# Antibody variants against a bacterial MIP18 family-like domain-containing protein

This site on a bacterial MIP18 family-like domain-containing protein posed a problem of mixed chemistry. A loop presented a phenylalanine between prolines, offering little for side-chain hydrogen bonding, while a glutamate and an arginine added opposite charges to the same binding surface.

Target sequence: MTDQTATSPDTGAHAAPPPAAPEAPAFDPMARAKELAILDALRTVVDPEIGMNVVELALIKQIITGPDQTEVKMILTTPFCPYAGSMIQQIKEATEEVVGHDVKVTLLAERWDPRDAGLMW

Starting antibody Fv: VH: QVQLQQSGPRLVRPSQTLSLTCAISGDSDPEELYNWSWIRQSPSRGLEWLGRTDLEDPSDNDYAVSVKSRITVNPDTSRNQFTLQLNSVTPEDTALYYCARIIVTVEAITVDYWGQGTLVTVSS VL: QSALTQPASVSGSPGQSITISCTGTSSDVPGLAYLSWYQQHPDKAPKVLLYDVSKRASGVSSRFSGSKSGNTASLTISGLQAEDQADYHCSSSARSKELVFGGGTKLTVL

Predicted complex (target, then binder):
């Protein structure tokens, strides 16, 4: 039950005014590598009506990783999608295979914009 | 916690526009996803979802195929309200109309609050 | 023609258990996604009883239970009481991305 939201390494998130182009104080190569691995695994999860994976559709908005907690924040293409439950379960399971612990999936109130997936509408 | 109060005329003549307003009071959890909808009920069709809007994005609307050509649901964020307009009504539009909040979570797409209902009669 | 079919009426005696079915097609309401149940007393708006097939809404008696097998969901009311006399509706997310309701079931307590 580790919460990473408030934990910058003392230099993990950015600090006040920078002498330097502030070091990206939140850059953590291991956390970034894990995020990329999760995104790669999530490309196996497909929206069955559109035929594109959830990463291509820009449905994955934030991935928060920790040593024993991971959260995936996402949106849906439409609020009443009957396939949402199965896609969410697949996202949870694919992420758990990468991180090795229980994963929380959270729906955000943000409206999906098809242009973020490269679709013209 | 949340209350939905409906207002609008109860008698509408055929070919006219049915207009109803739903005022929202109380507190919603700002971290939850909600859809604001109109649902009607008649003996012949039972409960029938008509359409939805998003109070924060007026362009985010969906309507049931059966009424899509005639319906508009509009938010009024400044008054914390939303409206139904149904054009070109016929006696088949006679029904008990509800406004509703639909909560959307990983586990649910469910109506968790209903207005008091407005019986609208379409008649000459 | 609702994509969800319910019996028009069901009856039972106080103390009995009764079951109300809600059946959908796999093409219109795939897997009865987000299956919910509502109770509606006369002259009142519906109120939610169950969501996600079997999870009870806050304040709902454990006498109400739900299950699903294939494309048929069931609401079971055990220990039937006079106040259970009402209409019962199911709902699900349809392939058309609408929320659809069953035709409703009138429960009579004899």
């Amino acid at each position: 039950m580790t919460d990473q939201t408030a934990t910058s390494p003392d230099t993990g998130a950015h600090a006040a005014p920078p002498p330097a182009a502030p070091e990206a104080p939140a850059f953590d190569p291991m956390a970034r590598a894990k995020e990329l691995a999760i995104l790669d695994a999530l490309r196996t999860v497909v929206d069955p009506e559109i035929g594109m994976n959830v990463v291509e559709l820009a449905l994955i908005k934030q991935i928060i990783t920790g040593p024993d907690q991971t959260e995936v924040k996402m949106i849906l293409t439409t609020p009443f999608c009957p396939y949402a439950g199965s896609m969410i379960q697949q996202i949870k399971e694919a992420t758990e295979e990468v991180v090795g612990h229980d994963v929380k999936v959270t729906l955000l109130a943000e409206r999906w914009d098809p242009r973020d997936a490269g679709l013209m509408w | 916690q949340v209350q939905l109060q409906q207002s609008g005329p109860r008698l509408v003549r055929p070919s006219q526009t049915l207009s109803l307003t739903c005022a929202i009071s109380g507190d919603s959890d700002p971290e939850e996803l909600y859809n604001w909808s109109w649902i009607r009920q008649s003996p012949s069709r039972g409960l029938e979802w008509l359409g939805r809007t998003d109070l924060e994005d007026p362009s985010d609307n969906d309507y049931a195929v059966s009424v899509k050509s005639r319906i508009t649901v509009n938010p009024d964020t400044s008054r914390n309200q939303f409206t139904l307009q149904l054009n070109s009504v016929t006696p088949e539009d006679t029904a008990l109309y509800y406004c509703a909040r639909i909560i959307v979570t990983v586990e649910a797409i469910t109506v968790d609050y209903w207005g008091q209902g407005t019986l609208v009669t379409v008649s000459s | 023609q609702s994509a969800l079919t319910q019996p028009a009426s069901v009856s039972g005696s106080p103390g009995q258990s009764i079951t109300i079915s809600c059946t959908g097609t796999s093409s219109d309401v795939p897997g009865l996604a987000y299956l919910s149940w509502y109770q509606q007393h006369p002259d009142k708006a519906p109120k939610v009883l169950l969501y996600d097939v079997s999870k009870r809404a806050s304040g709902v008696s454990s006498r109400f239970s739900g299950s699903k097998s294939g494309n048929t969901a069931s609401l079971t009311i055990s220990g039937l009481q006079a106040e259970d006399q009402a209409d019962y509706h199911c709902s699900s997310s349809a392939r058309s991305k609408e929320l659809v309701f069953g035709g409703g079931t009138k429960l009579t307590v004899l």

H: marks the antibody's heavy chain and L: its light chain, while target residues have no prefix. Numbering is sequential along each chain. All structures and effects on binding described here were computed by a structure prediction model, not measured in a laboratory.

In the starting design, H:N35, H:W49, H:R52, H:I102, H:I109 and L:L99 surrounded F80. The light chain covered P82 through G85, and H:V106 rested against I88 and L107. Salt bridges joined H:D57 to R111 and L:R95 to E49. Each step made one mutation in the best design so far and was compared with that design.

## 1. S to I at position L:93

With S to I at position L:93, in CDR-L3, the antibody was predicted to bind far more tightly. Serine had touched P82, whereas isoleucine lay against both P82 and F80. Exchanging a small polar group for a branched hydrocarbon probably buried these nonpolar rings better, enough to outweigh the loss of the salt bridge between L:R95 and E49. The mutation was carried forward.

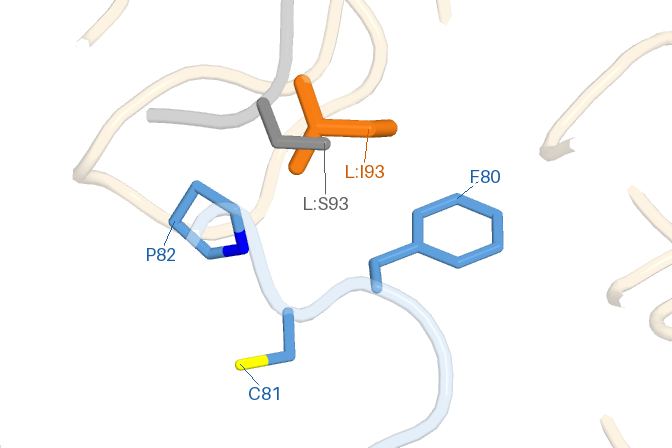
S to I at position L:93, with the old side chain in gray, the new one in orange, and target residues F80, C81 and P82 in blue. In every panel, a dashed line is a polar contact in that particular model; some don't hold up in repeat predictions, and the text doesn't count them.

## 2. L to V at position L:99

L to V at position L:99, also in CDR-L3, was expected to help. Both side chains contacted F80, but elsewhere H:V104 now reached F80 and H:E56 settled against R111. The benefit may therefore have come from an adjustment of the wider interface more than from valine's own contact. Valine joined L:I93 in the best design so far.

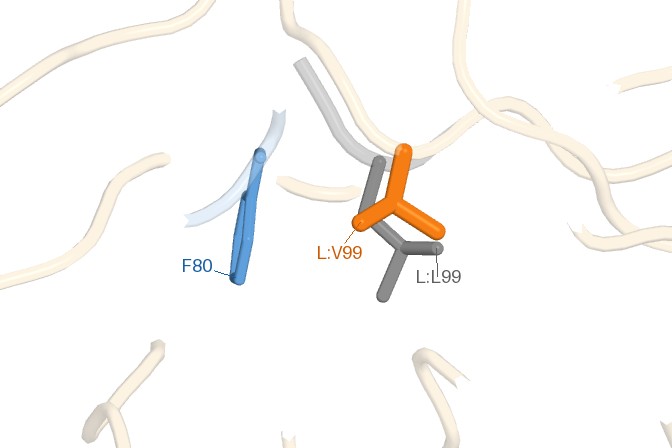
L to V at position L:99, shown with target residue F80.

## 3. N to F at position H:35

Changing N to F at position H:35, in CDR-H1, gave a design predicted to bind more tightly. Asparagine had met F80, and phenylalanine covered P79 as well, although H:V104 lost contact with that proline. Aromatic rings pack well against proline and phenylalanine, and avoid the cost of burying an amide, which plausibly explained the gain. This mutation was also kept.

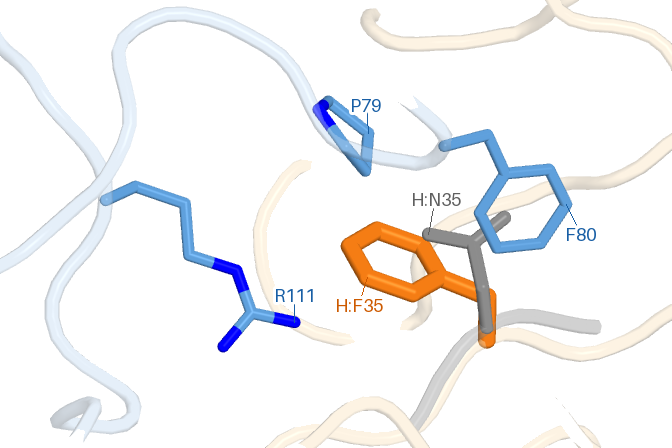
N to F at position H:35, shown with target residues P79, F80 and R111.

## 4. P to V at position L:30

P to V at position L:30, in CDR-L1, left predicted binding about the same. Proline had rested on P82 and Y83, while valine made no consistent contact with the target. Those contacts were apparently dispensable, at least with valine in their place. The best design so far retained proline.

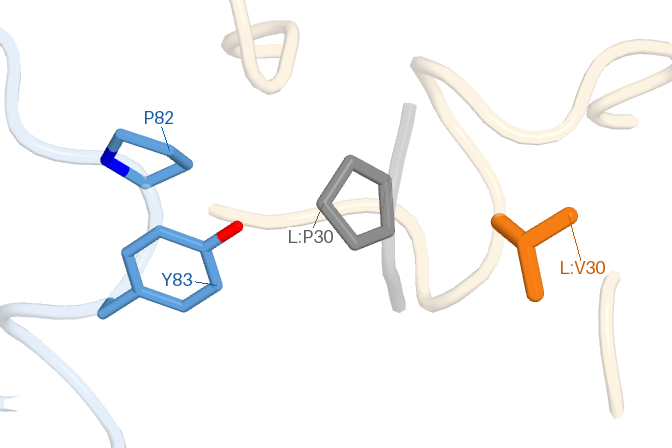
P to V at position L:30, shown with target residues P82 and Y83.

## 5. V to L at position H:106

The variant with V to L at position H:106, in CDR-H3, was predicted to bind more weakly. Valine had fitted against I88, V105, T106 and L107, and leucine kept all of these except T106. Since both residues are hydrophobic, shape was the likelier cause: leucine is longer and branches farther from the backbone. Valine stayed.

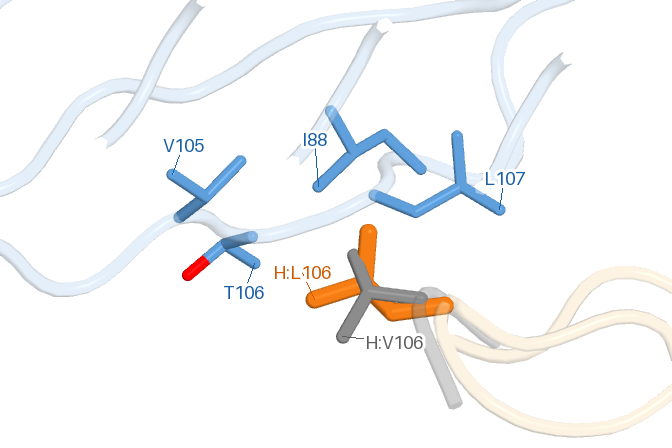
V to L at position H:106, shown with target residues I88, V105, T106 and L107.

## 6. A to M at position L:94

A to M at position L:94, in CDR-L3, was expected to make little difference. Alanine only grazed P82, and methionine did no more despite its length. Extra hydrophobic surface generally pays only when it is buried, and here it seemed to find nothing to cover. The mutation was not kept.

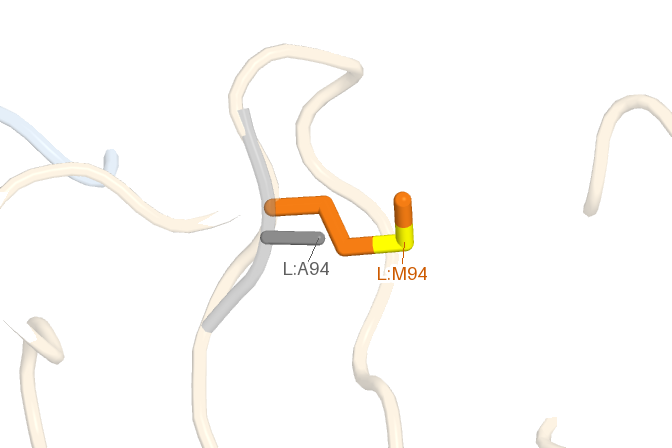
A to M at position L:94, with no target residue near enough to be drawn.

## 7. Y to N at position L:34

Mutating Y to N at position L:34, in CDR-L1, was expected to hurt. Tyrosine had leaned on A84 and formed a hydrogen bond to the backbone of G85, both in a target helix. Asparagine lost these interactions and merely brushed C81. Its amide can form hydrogen bonds too, but it was probably too short to reach the same partner. Tyrosine was retained.

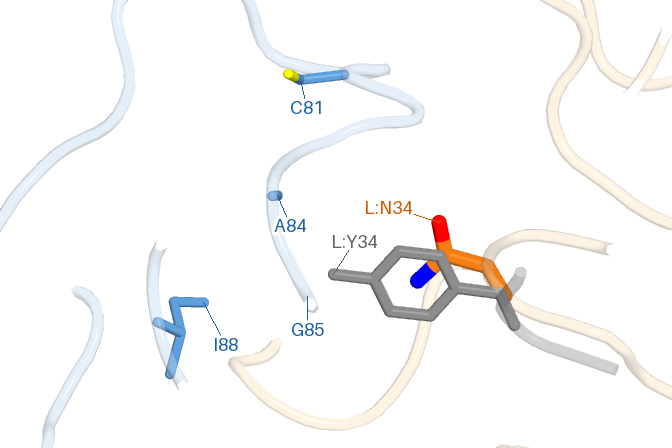
Y to N at position L:34, shown with target residues C81, A84, G85 and I88.

## 8. V to Y at position L:99

After V to Y at position L:99, the antibody was predicted to bind about as tightly as before. Tyrosine contacted F80, as valine did. That so large a residue was tolerated argued against reading step 2 as a simple preference for small size, and the contacts did not explain why tyrosine matched valine when leucine had not. Valine remained in place.

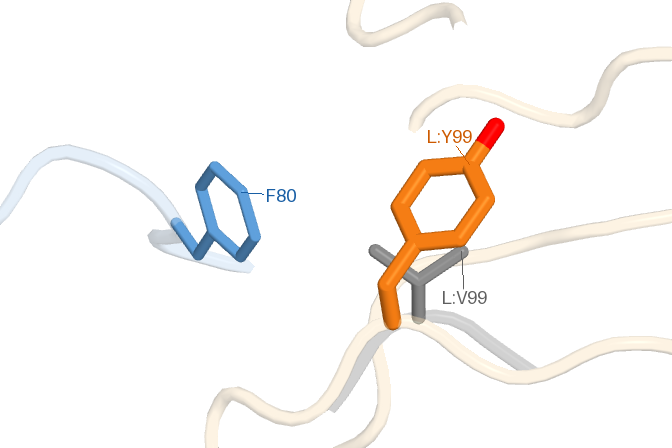
V to Y at position L:99, shown with target residue F80.

## 9. E to R at position H:32

E to R at position H:32, in CDR-H1, was expected neither to help nor to hurt. Each side chain made only glancing contact with A109. Neither had a charged partner on the target, which may be why even reversing the charge mattered so little. The best design so far kept glutamate.

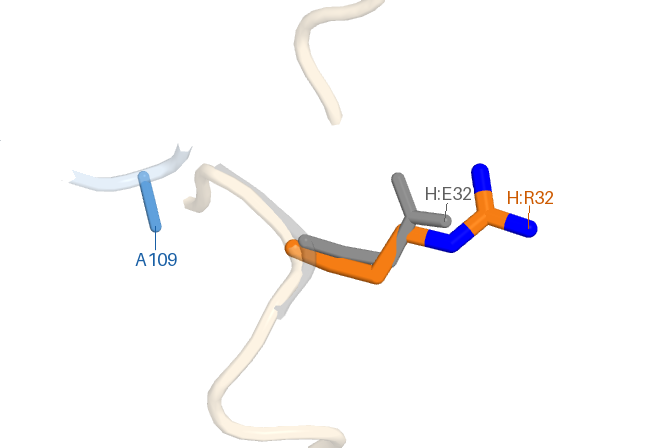
E to R at position H:32, shown with target residue A109.

## 10. K to R at position L:97

Predicted binding was essentially unchanged by K to R at position L:97, in CDR-L3. In the best design so far, lysine formed a salt bridge with E49 and lay against F80. Arginine preserved the bridge and touched T78 instead of F80. Either positive side chain seemed able to partner the target's glutamate, and lysine was left in place.

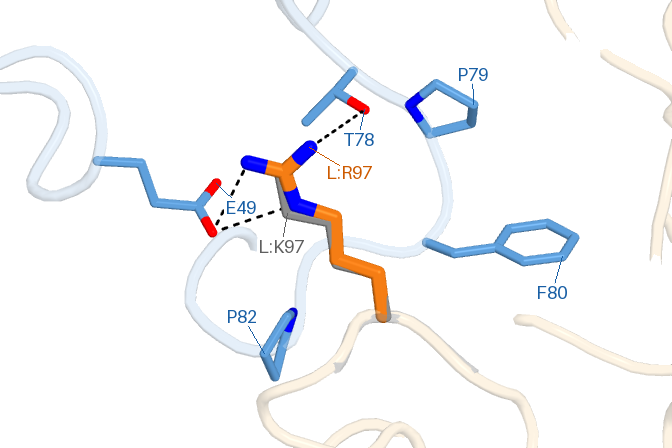
K to R at position L:97, shown with target residues E49, T78, P79, F80 and P82.

## 11. R to S at position L:95

R to S at position L:95, in CDR-L3, had no clear effect on predicted binding. This arginine had lost its salt bridge with E49 in step 1 and now only skimmed P82 and Y83, as did serine. Its length and charge appeared to contribute little in this arrangement. Serine was not carried forward.

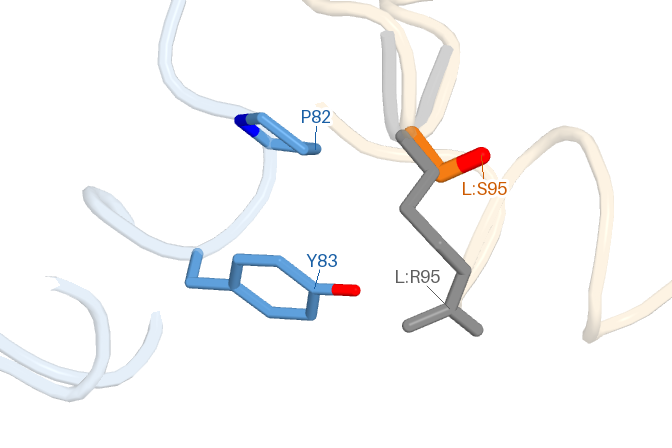
R to S at position L:95, shown with target residues P82 and Y83.

## 12. D to W at position H:54

With D to W at position H:54, in CDR-H2, the design was predicted to bind more weakly. Aspartate had formed a salt bridge with R111, whereas tryptophan simply lay against it. H:D60 also came into contact with R111, and H:E56 lost touch with it. An aromatic ring can interact favorably with arginine, but here it apparently could not replace the charge pairing. Aspartate stayed.

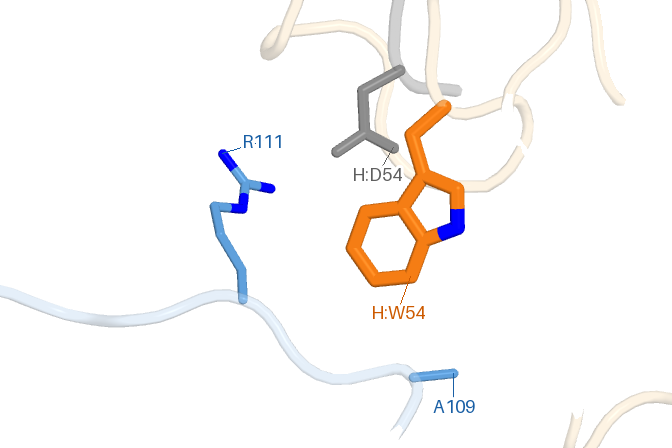
D to W at position H:54, shown with target residues A109 and R111.

## 13. E to W at position H:56

E to W at position H:56, in the same loop, was expected to hurt. Glutamate had rested against R111, while tryptophan found no stable contact with the target. Around R111, H:F35 and H:D54 gained packing contacts and H:D60 gained a salt bridge, yet these did not compensate. Removing a negative charge near the arginine or leaving a large ring exposed may have been costly, though the contacts alone did not settle this. The mutation was dropped.

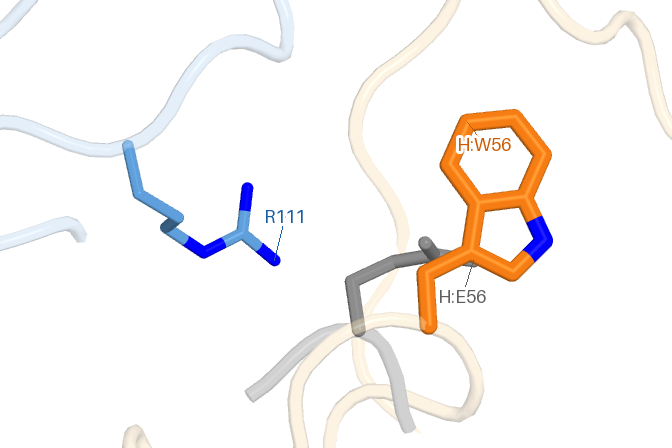
E to W at position H:56, shown with target residue R111.

## 14. D to Q at position H:54

D to Q at position H:54 produced a variant predicted to bind more weakly. Glutamine gave up the salt bridge with R111 and scarcely reached A109. As in step 12, H:D60 moved against R111 and H:E56 lost its contact. Since both an aromatic and a neutral polar replacement fell short, aspartate's negative charge was probably the important feature. Aspartate was again retained.

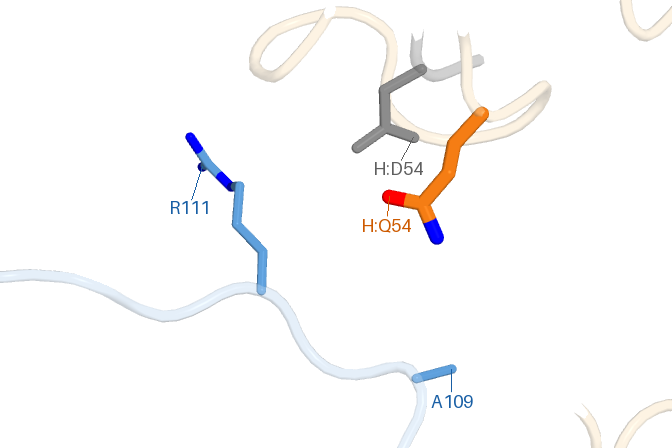
D to Q at position H:54, shown with target residues A109 and R111.

## 15. V to T at position H:106

Changing V to T at position H:106 left predicted binding roughly where it was. Threonine held on to I88 and L107 but not to V105 or T106. It resembles valine in size and in branching next to the backbone, so shape seemed to matter more than strict hydrophobicity. The result also suggested that losing the T106 contact was not by itself leucine's problem in step 5. Valine was kept.

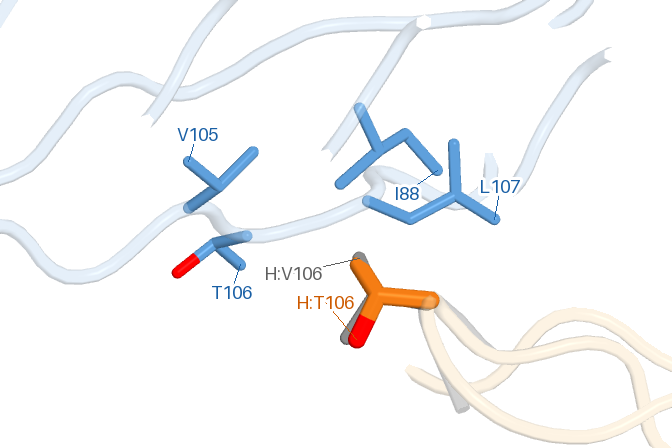
V to T at position H:106, shown with target residues I88, V105, T106 and L107.

## 16. P to G at position L:30

P to G at position L:30 was expected to hurt. Glycine lost proline's contacts with P82 and Y83, but valine had lost them in step 4 without penalty, so the contacts did not explain the difference. Proline and valine both restrict the backbone more than glycine does, and a more flexible CDR-L1 was one possible cause. Proline stayed.

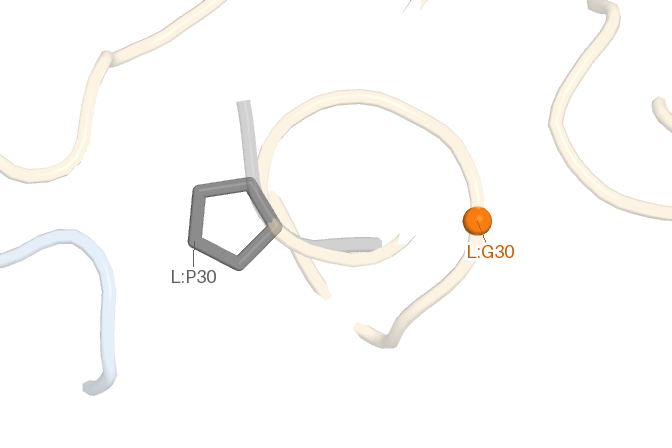
P to G at position L:30, with the old binder overlaid on the new pose and no target residue near enough to be drawn.

## The best design and what the target wants

The best design overall combined S to I at position L:93, L to V at position L:99 and N to F at position H:35. It was predicted to bind far more tightly than the starting design, and its interface was modelled with confidence.

Final sequences: VH: QVQLQQSGPRLVRPSQTLSLTCAISGDSDPEELYFWSWIRQSPSRGLEWLGRTDLEDPSDNDYAVSVKSRITVNPDTSRNQFTLQLNSVTPEDTALYYCARIIVTVEAITVDYWGQGTLVTVSS VL: QSALTQPASVSGSPGQSITISCTGTSSDVPGLAYLSWYQQHPDKAPKVLLYDVSKRASGVSSRFSGSKSGNTASLTISGLQAEDQADYHCSSIARSKEVVFGGGTKLTVL

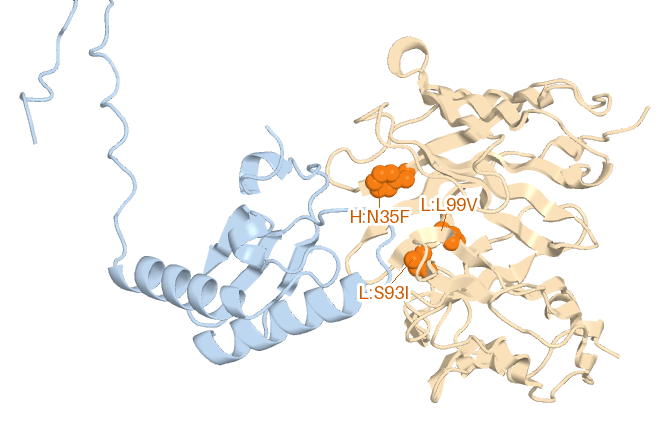
The whole final complex, with the target in pale blue, the binder in pale orange, and the side chains that differ from the start as orange spheres.

Above all, the predictions favored a largely nonpolar enclosure for P79, F80 and P82. Isoleucine at L:93 and phenylalanine at H:35 outperformed the polar residues they replaced, joining H:W49, H:R52, H:I102, H:V104 and H:I109 around F80. At L:99, valine was preferred to leucine, and tyrosine did about as well as valine.

Around that core, they favored tyrosine at L:34 to reach A84 and the backbone of G85, and a compact branched residue, valine or threonine, at H:106 against I88 and L107. The target's charges were best matched by aspartate at H:54 and glutamate at H:56 near R111, while either lysine or arginine at L:97 paired with E49. The mutations tried at the marginal positions H:32, L:94 and L:95 changed little.

The predictions argued against replacing the acidic residues at H:54 and H:56 with neutral ones, shortening L:34 to asparagine, lengthening H:106 to leucine, or placing glycine at L:30.